Shaping a minibinder against a Sec39 domain-containing protein

The target is a Sec39 domain-containing protein from Rotaria sp. Silwood2, possibly a single domain of it. Its binding site is a mostly helical surface near the C-terminal end of the sequence, where nonpolar side chains lie among charged ones.

Target sequence: MNKINISIGTELYHDLERICRHRLPSQILSNLFVSSLLKSDSIECFQIVRSMLLRNHIPLIIQAAIDYIDSAKNGQDKSIILAKHCLDLIDDQYLVVNERNLIESQNICDFFHYSITPLEIRRHPNPIKIIPAILNSNPQAYKNTSKLISLSLYLQTGNKQDKKDRCMLYIAEHCLKVIYFSYFE

The starting minibinder has 68 residues in three helices: MTEKEREERKEKYREALSAIIELARELTLDSKRELLETLFRIFKEVPDPDRREQYASLISEVIRAFLS

Here is the predicted structure of the unmutated complex.
């Protein structure tokens, strides 16, 4: 099935190139064709992109992955599956670390049952503040220090130790409040 | 307050204390200082002298963890 679809896709591209030869530069045509395949919501079409992939297509793939992520309601959304398949087309994982980290951030937010979308995380004015928001909304969250620390590392760039420390401080402050209420309430 | 509610409070206390001690061992010096400042700030807000003594005991436990 995939071998047949790739052959048909390749033949279609060559037919389009012959028709457009003197009217449209080859690189512009390949970009339009690849962009159409990436918007198809079809993993089979992504395999056609893999078979004809050029370096100049990498920004198109990243943008398509971002568009799929931004359309998702949670980490289990079909759009996240499509985004992961787009990101898998790129061999150099350093090029897509931000997009993969956003997906992981959403998975951890879902684990804690925190109501947020990937778009809201990406556009969050101060993403580290999601940590105390989870702590305040989920009474059991403070018990899972390792997942909260992982989330803090995925949420933003910067010094790993600084992010870990800030998260640990948020957890410790929450624990102090738990202890305080145990004595007064 | 029921006996079940008393046991739940004791368990929450032990879990929260264990989490703080584990976190204290991994914090940088600057972050340890910030945590201690937070502990003392909350301590000043405690109105009951008996509970202040218990909170001071907690601060002592955290300081010992910092030094180990």
């Amino acid at each position: 099935m995939n071998k047949i679809n790739i052959s048909i896709g390749t033949e279609l591209y060559h037919d389009l190139e012959r028709i457009c030869r003197h009217r449209l530069p080859s690189q512009i045509l390949s970009n339009l064709f690849v962009s159409s395949l990436l918007k198809s919501d079809s993993i089979e079409c992504f395999q056609i992109v893999r078979s004809m992939l050029l370096r100049n297509h990498i920004p198109l793939i990243i943008q398509a992955a971002i568009d799929y992520i931004d359309s998702a309601k949670n980490g289990q959304d079909k759009s996240i599956i499509l985004a992961k398949h787009c990101l898998d087309l790129i061999d150099d994982q350093y090029l897509v670390v931000n997009e993969r980290n956003l997906i992981e951030s959403q998975n951890i937010c879902d684990f804690f049952h925190y109501s947020i979308t990937p778009l809201e995380i990406r556009r969050h004015p101060n993403p580290i503040k999601i940590i105390p928001a989870i702590l305040n909304s989920n009474p059991q969250a403070y018990k899972n220090t390792s997942k909260l620390i992982s989330l803090s590392l995925y949420l933003q760039t910067g010094n790993k130790q600084d992010k870990k420390d800030r998260c640990m401080l948020y957890i410790a402050e929450h624990c102090l409040k738990v202890i305080y209420f145990s004595y007064f309430e | 307050m029921t006996e079940k509610e008393r046991e739940e409070r004791k368990e929450k206390y032990r879990e929260a204390l264990s989490a703080i001690i584990e976190l204290a061992r991994e914090l940088t010096l600057d972050s340890k200082r910030e945590l201690l400042e937070t502990l003392f700030r909350i301590f000043k807000e405690v109105p009951d002298p008996d509970r202040r003594e218990q909170y001071a005991s907690l601060i002592s436990e955290v300081i010992r963890a910092f030094l180990s």

All structures and outcomes here are computed from models of the complex, not measured. Each mutant is made from and compared with the current lead, initially the starting design. Substitutions are always in the binder.

The first mutant changes Y to L at position 13 and R to P at position 51, which is predicted to impair binding. Y13 in helix 1 rests against target I179 and Y183, and R51 in helix 3 against target F184. The mutant has no reliable placement, perhaps because leucine covers less surface or proline disturbs the helix.

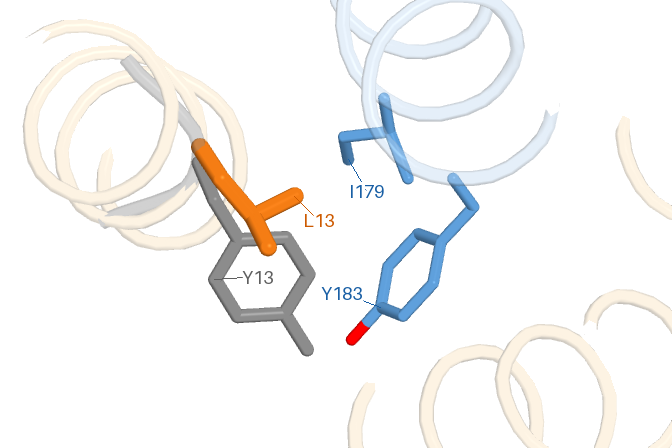
Y to L at position 13 near target I179 and Y183, with the old side chain gray, the new one orange and target residues blue. These views use one predicted model apiece and draw its polar contacts as dashes; the text counts only contacts that most of the models share.

The mutant with A to M at position 16, S to L at 31 and Y to F at 55 is expected to bind more weakly. A16 nestles against target C175, V178 and I179, S31 hydrogen-bonds to target D165, and Y55 grazes target L176. Leucine cannot supply serine's hydrogen bond, one possible reason the docking becomes uncertain.

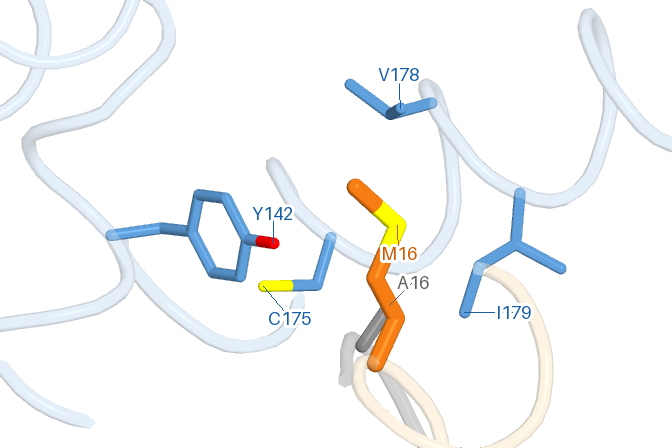
A to M at position 16, with target Y142, C175, V178 and I179.

Changing E to R at position 34, L to K at 35 and P to E at 47 strongly disfavors predicted binding. E34 in helix 2 forms a salt bridge with target R166, which arginine would probably repel. Lysine brings charge near nonpolar target L169, A172 and L176, while loop residue P47 has no regular partner. No dependable complex emerges.

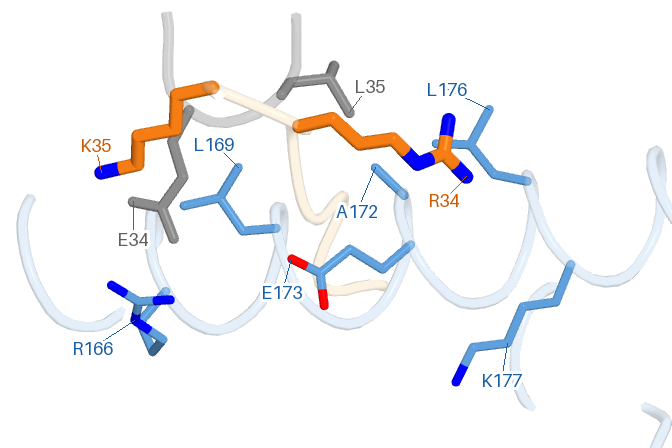
E to R at position 34 and L to K at 35, overlaid on the lead's pose near target R166, L169 and L176.

Replacing R with N at position 9 and R with V at 51 appears to impair modelled binding. R9 hydrogen-bonds to the backbone of target S182, and R51 lies against target F184. The shorter replacements may not reach these partners, though the model is too uncertain to tell.

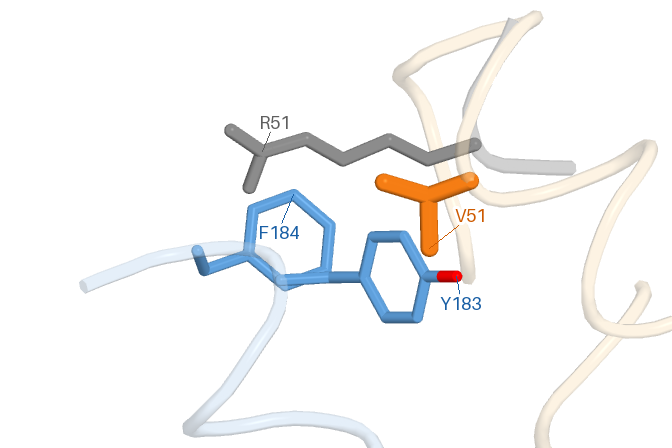
R to V at position 51, with target Y183 and F184.

All told, the mutant with R to L at position 9, K to L at 12 and E to K at 15 is predicted to bind more weakly. K12 makes only glancing contacts, but E15 hydrogen-bonds to target Y142 and pairs with target K143. Reversing that charge, or losing R9's hydrogen bond, could explain the failure to dock convincingly.

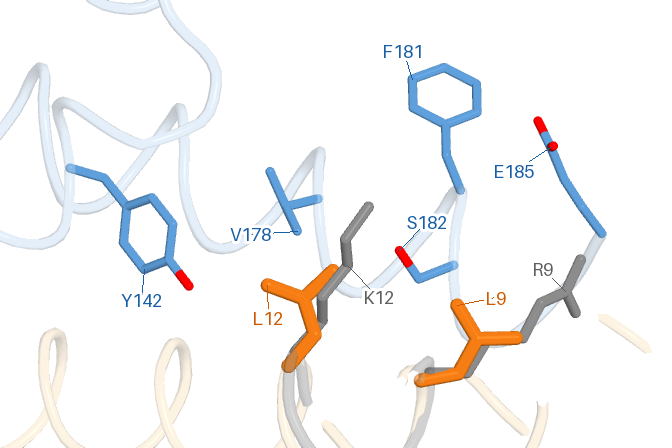
K to L at position 12 and R to L at 9, with target Y142, V178 and S182.

Combining L to V at position 27, P to L at 47 and L to Y at 58 disfavors computed binding. Loop residue L27 covers target M168, and L58 in helix 3 meets target I179. Valine may be too short or tyrosine too bulky, but the mutant's contacts are unresolved.

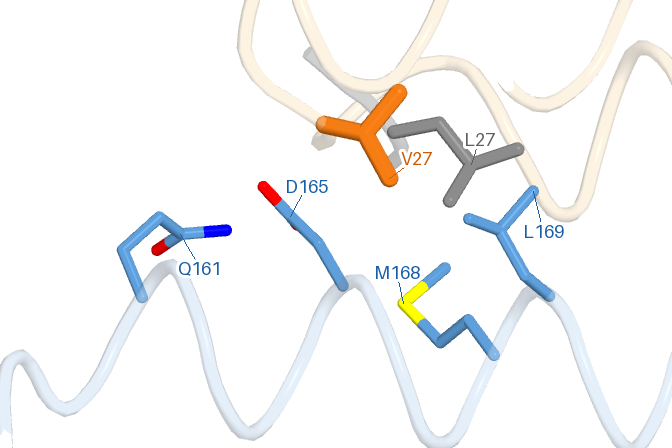
L to V at position 27, with target D165, M168 and L169.

Changing A to I at position 16 and E to D at 34 is expected to impair binding. With no trustworthy complex, the cause is conjecture: beta-branched isoleucine may fit poorly beside target V178 and I179, or aspartate may suit helix 2 less well.

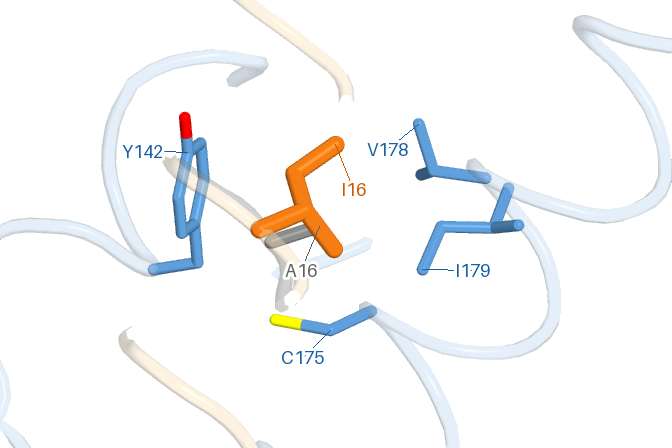
A to I at position 16, with target Y142, C175, V178 and I179.

The mutant with I to E at position 20, L to A at 39 and V to I at 46 binds more weakly in the prediction. I20 contacts target C175 and L176, L39 also meets that leucine, and V46 touches target Y180. Burying a charge at position 20 is a plausible cause of the uncertain docking.

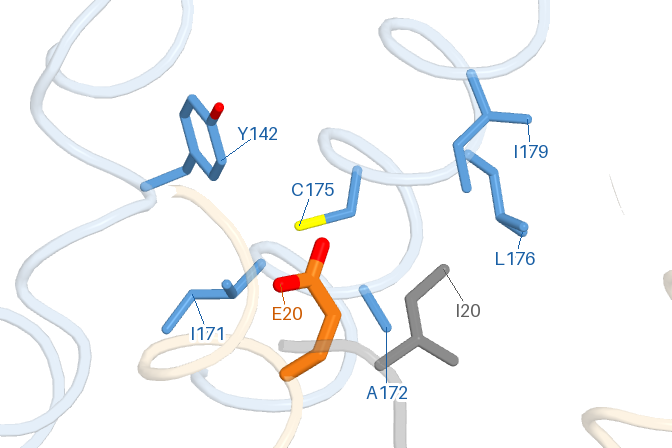
I to E at position 20, overlaid on the lead's pose near target C175 and L176.

Within the loops, L to I at position 27 and V to I at 46 disfavor predicted binding. The original residues lean on target M168 and Y180, respectively, and the mutant cannot be placed reliably. Both replacements remain nonpolar, suggesting that shape matters in at least one loop.

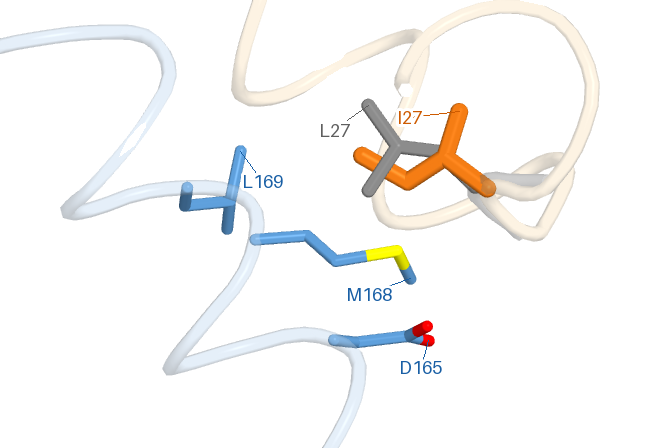
L to I at position 27, with target D165, M168 and L169.

On its own, R to M at position 9 appears to impair modelled binding. Methionine keeps much of arginine's length, but its side chain cannot donate a hydrogen bond to target S182. The docking becomes doubtful, suggesting that this bond helps secure helix 1.

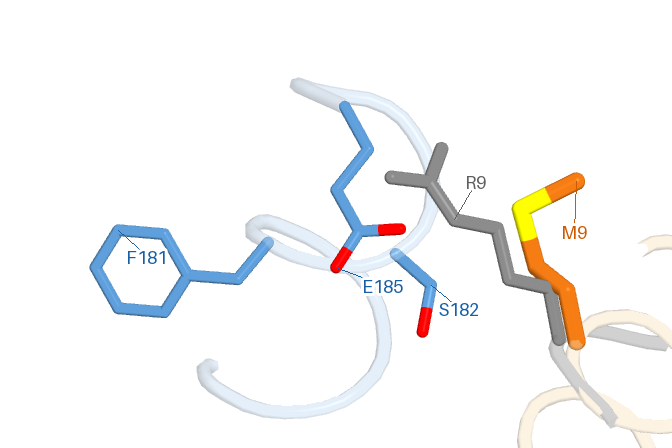
R to M at position 9, with target F181, S182 and E185.

The mutant with only I to V at position 42 is expected to bind more weakly. I42 in helix 2 spans target L176 and Y180. Valine is one carbon smaller and may leave a gap between them, although its placement is uncertain.

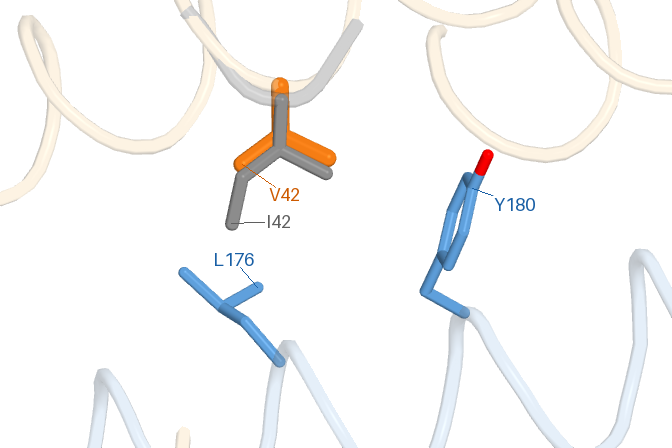
I to V at position 42, with target L176 and Y180.

At the end of helix 2, E to K at position 45 has a roughly neutral influence on predicted binding. Either residue merely brushes target Y180, so charge seems unimportant here. Binder Y55 settles against target L176 without evident benefit, and the starting design remains the current lead.

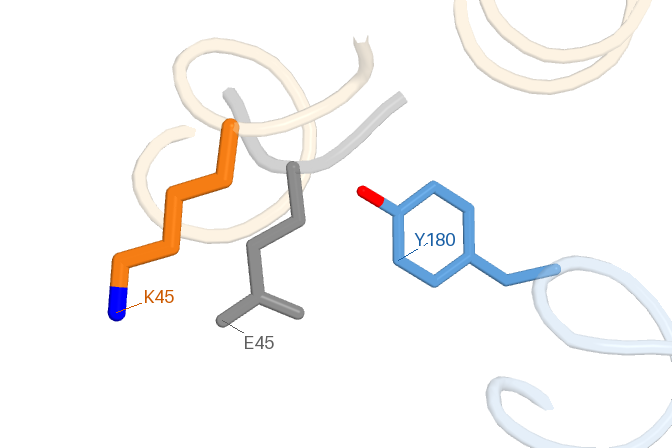
E to K at position 45, with target Y180.

Together, L to E at position 35, R to P at 51 and Q to D at 54 are predicted to impair binding. L35 borders nonpolar target residues, while R51 and Q54 contact target F184 and Y183, respectively. Misplaced charge or a proline-distorted helix 3 could explain why no clear complex forms.

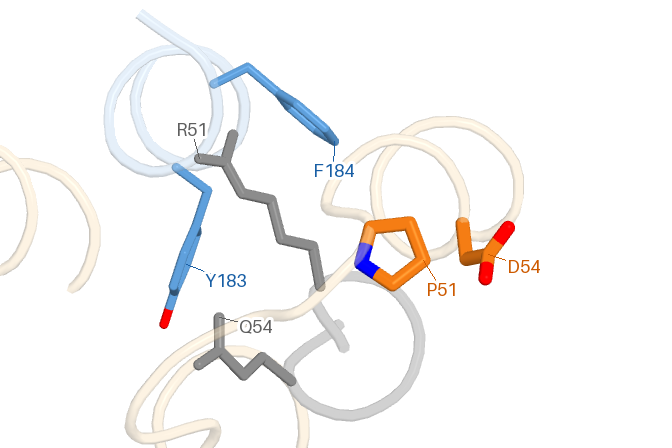
R to P at position 51 and Q to D at 54, overlaid on the lead's pose near target Y183 and F184.

All told, the mutant with K to E at position 12, E to S at 26 and E to N at 34 is predicted to bind far more strongly, and becomes the current lead. Where K12 only skims the surface, E12 hydrogen-bonds to target Y142 and forms a salt bridge with target K143. S26 rests on target M168, which E26 hardly reaches. N34 gives up the bridge to target R166 but stays against target L169.

Elsewhere, binder L35 closes onto target E173 and L176, while binder E15 trades its hydrogen bond to target Y142 for packing against K143. Better charge pairing at position 12 is an attractive explanation, but no substitution is tested separately.

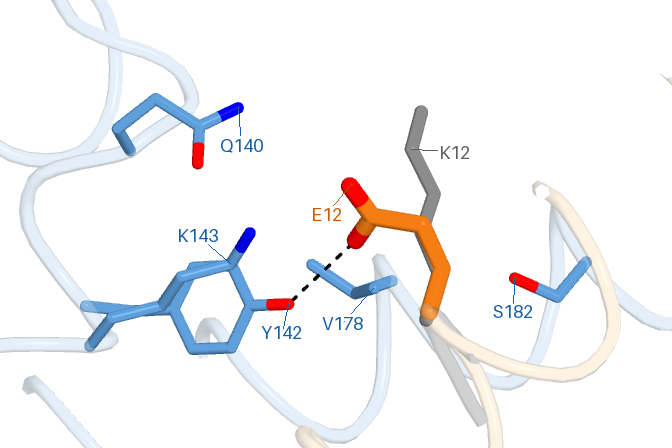
K to E at position 12, with target Y142 and K143.

Changing S to Q at position 26 and L to A at 39 favors computed binding, and both are carried forward. The positions keep their respective contacts with target M168 and L176. Binder Y55 leaves target F184 to touch I179 and hydrogen-bond to the L176 backbone, possibly using room freed by alanine. Alanine at 39 also appears in an earlier, poorer mutant, so a combination's result need not apply to each member.

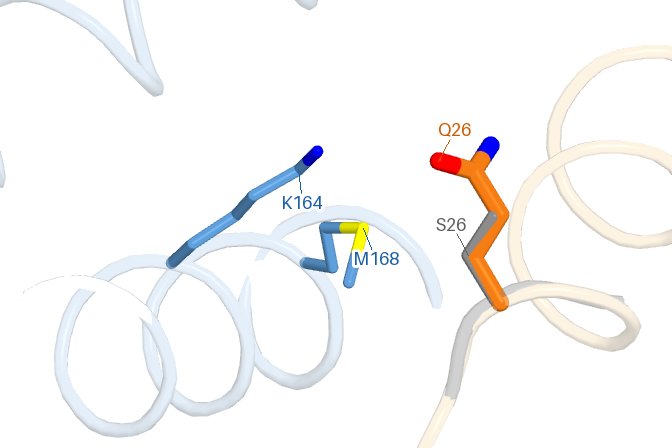
S to Q at position 26, with target K164 and M168.

Alone, A to L at position 16 appears to improve modelled binding, and this mutant becomes the current lead. Leucine retains alanine's contacts with target C175, V178 and I179 and adds Y142, probably filling spare space. Binder R9 gains hydrogen bonds to target S182 and Y183, while binder T38 and A39 lose touch with target L176. Methionine and isoleucine may fit position 16 less well, or their companion substitutions may have masked a benefit.

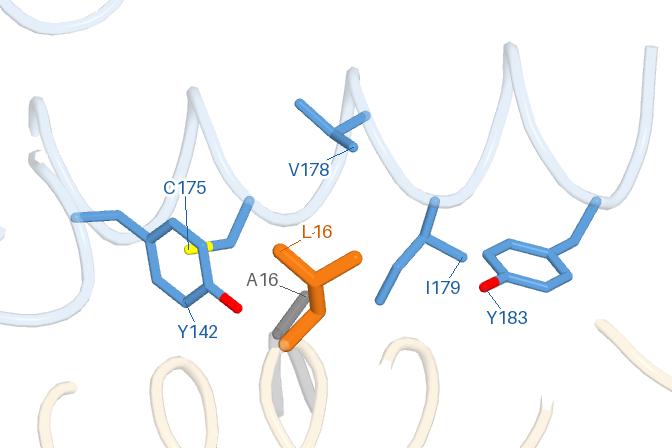
A to L at position 16, with target Y142, C175, V178 and I179.

The mutant with L to W at position 27, T to F at 28 and I to Y at 42 is expected to bind far more weakly. In the current lead, L27 covers target M168 and L169, T28 hydrogen-bonds to target D165, and I42 fits against target L176, K177 and Y180. The rings may crowd these sites, and phenylalanine lacks threonine's hydroxyl. No credible docking remains.

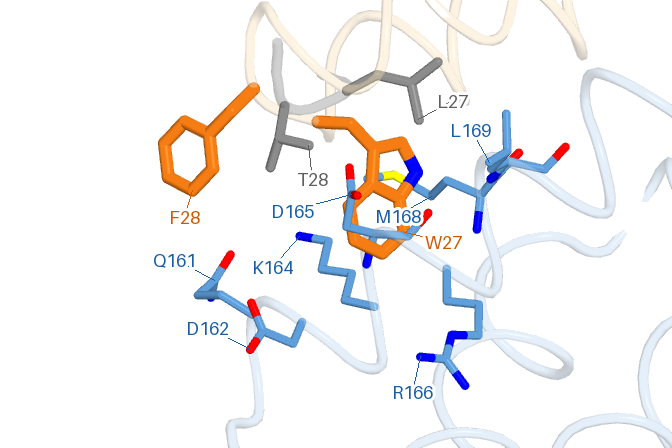
T to F at position 28 and L to W at 27, overlaid on the lead's pose near target D165, M168 and L169.

The best design carries E12, L16, Q26, N34 and A39, and is predicted to bind far more strongly than the start: MTEKEREERKEEYRELLSAIIELARQLTLDSKRNLLETAFRIFKEVPDPDRREQYASLISEVIRAFLS

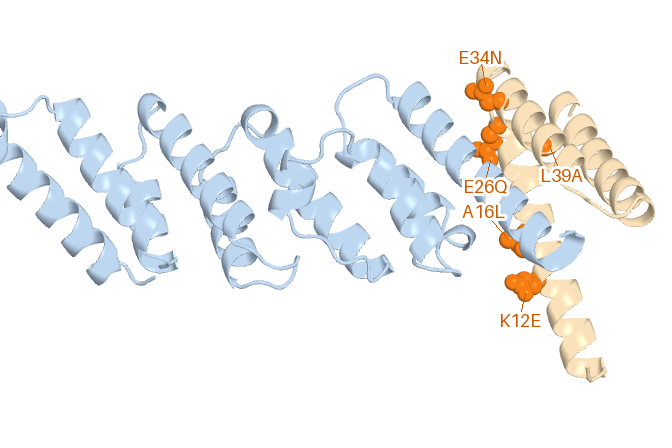
The final complex, with the target pale blue, the binder pale orange and side chains that differ from the start as orange spheres.

The predictions favor a closely fitted nonpolar core. Binder Y13, L16, I20 and L23 cover the target helix from M168 to Y183, with L16 also reaching target Y142. Binder L27, L35, I42, V46 and L58 extend this surface, and R51, Q54 and Y55 gather around target F184 in the final model.

Around that core, they favor arginine at 9 for the target S182 backbone, hydroxyl side chains at 28 and 31 for target D165, and glutamate at 15 for target K143. Glutamate at 12 may also help, although its contacts are not evident in the final model. They argue against replacing R9 with methionine or shortening I42 and, less certainly because the substitutions come in groups, against charge at 20 or 35, proline at 51, and aromatic rings at 27, 28 and 42.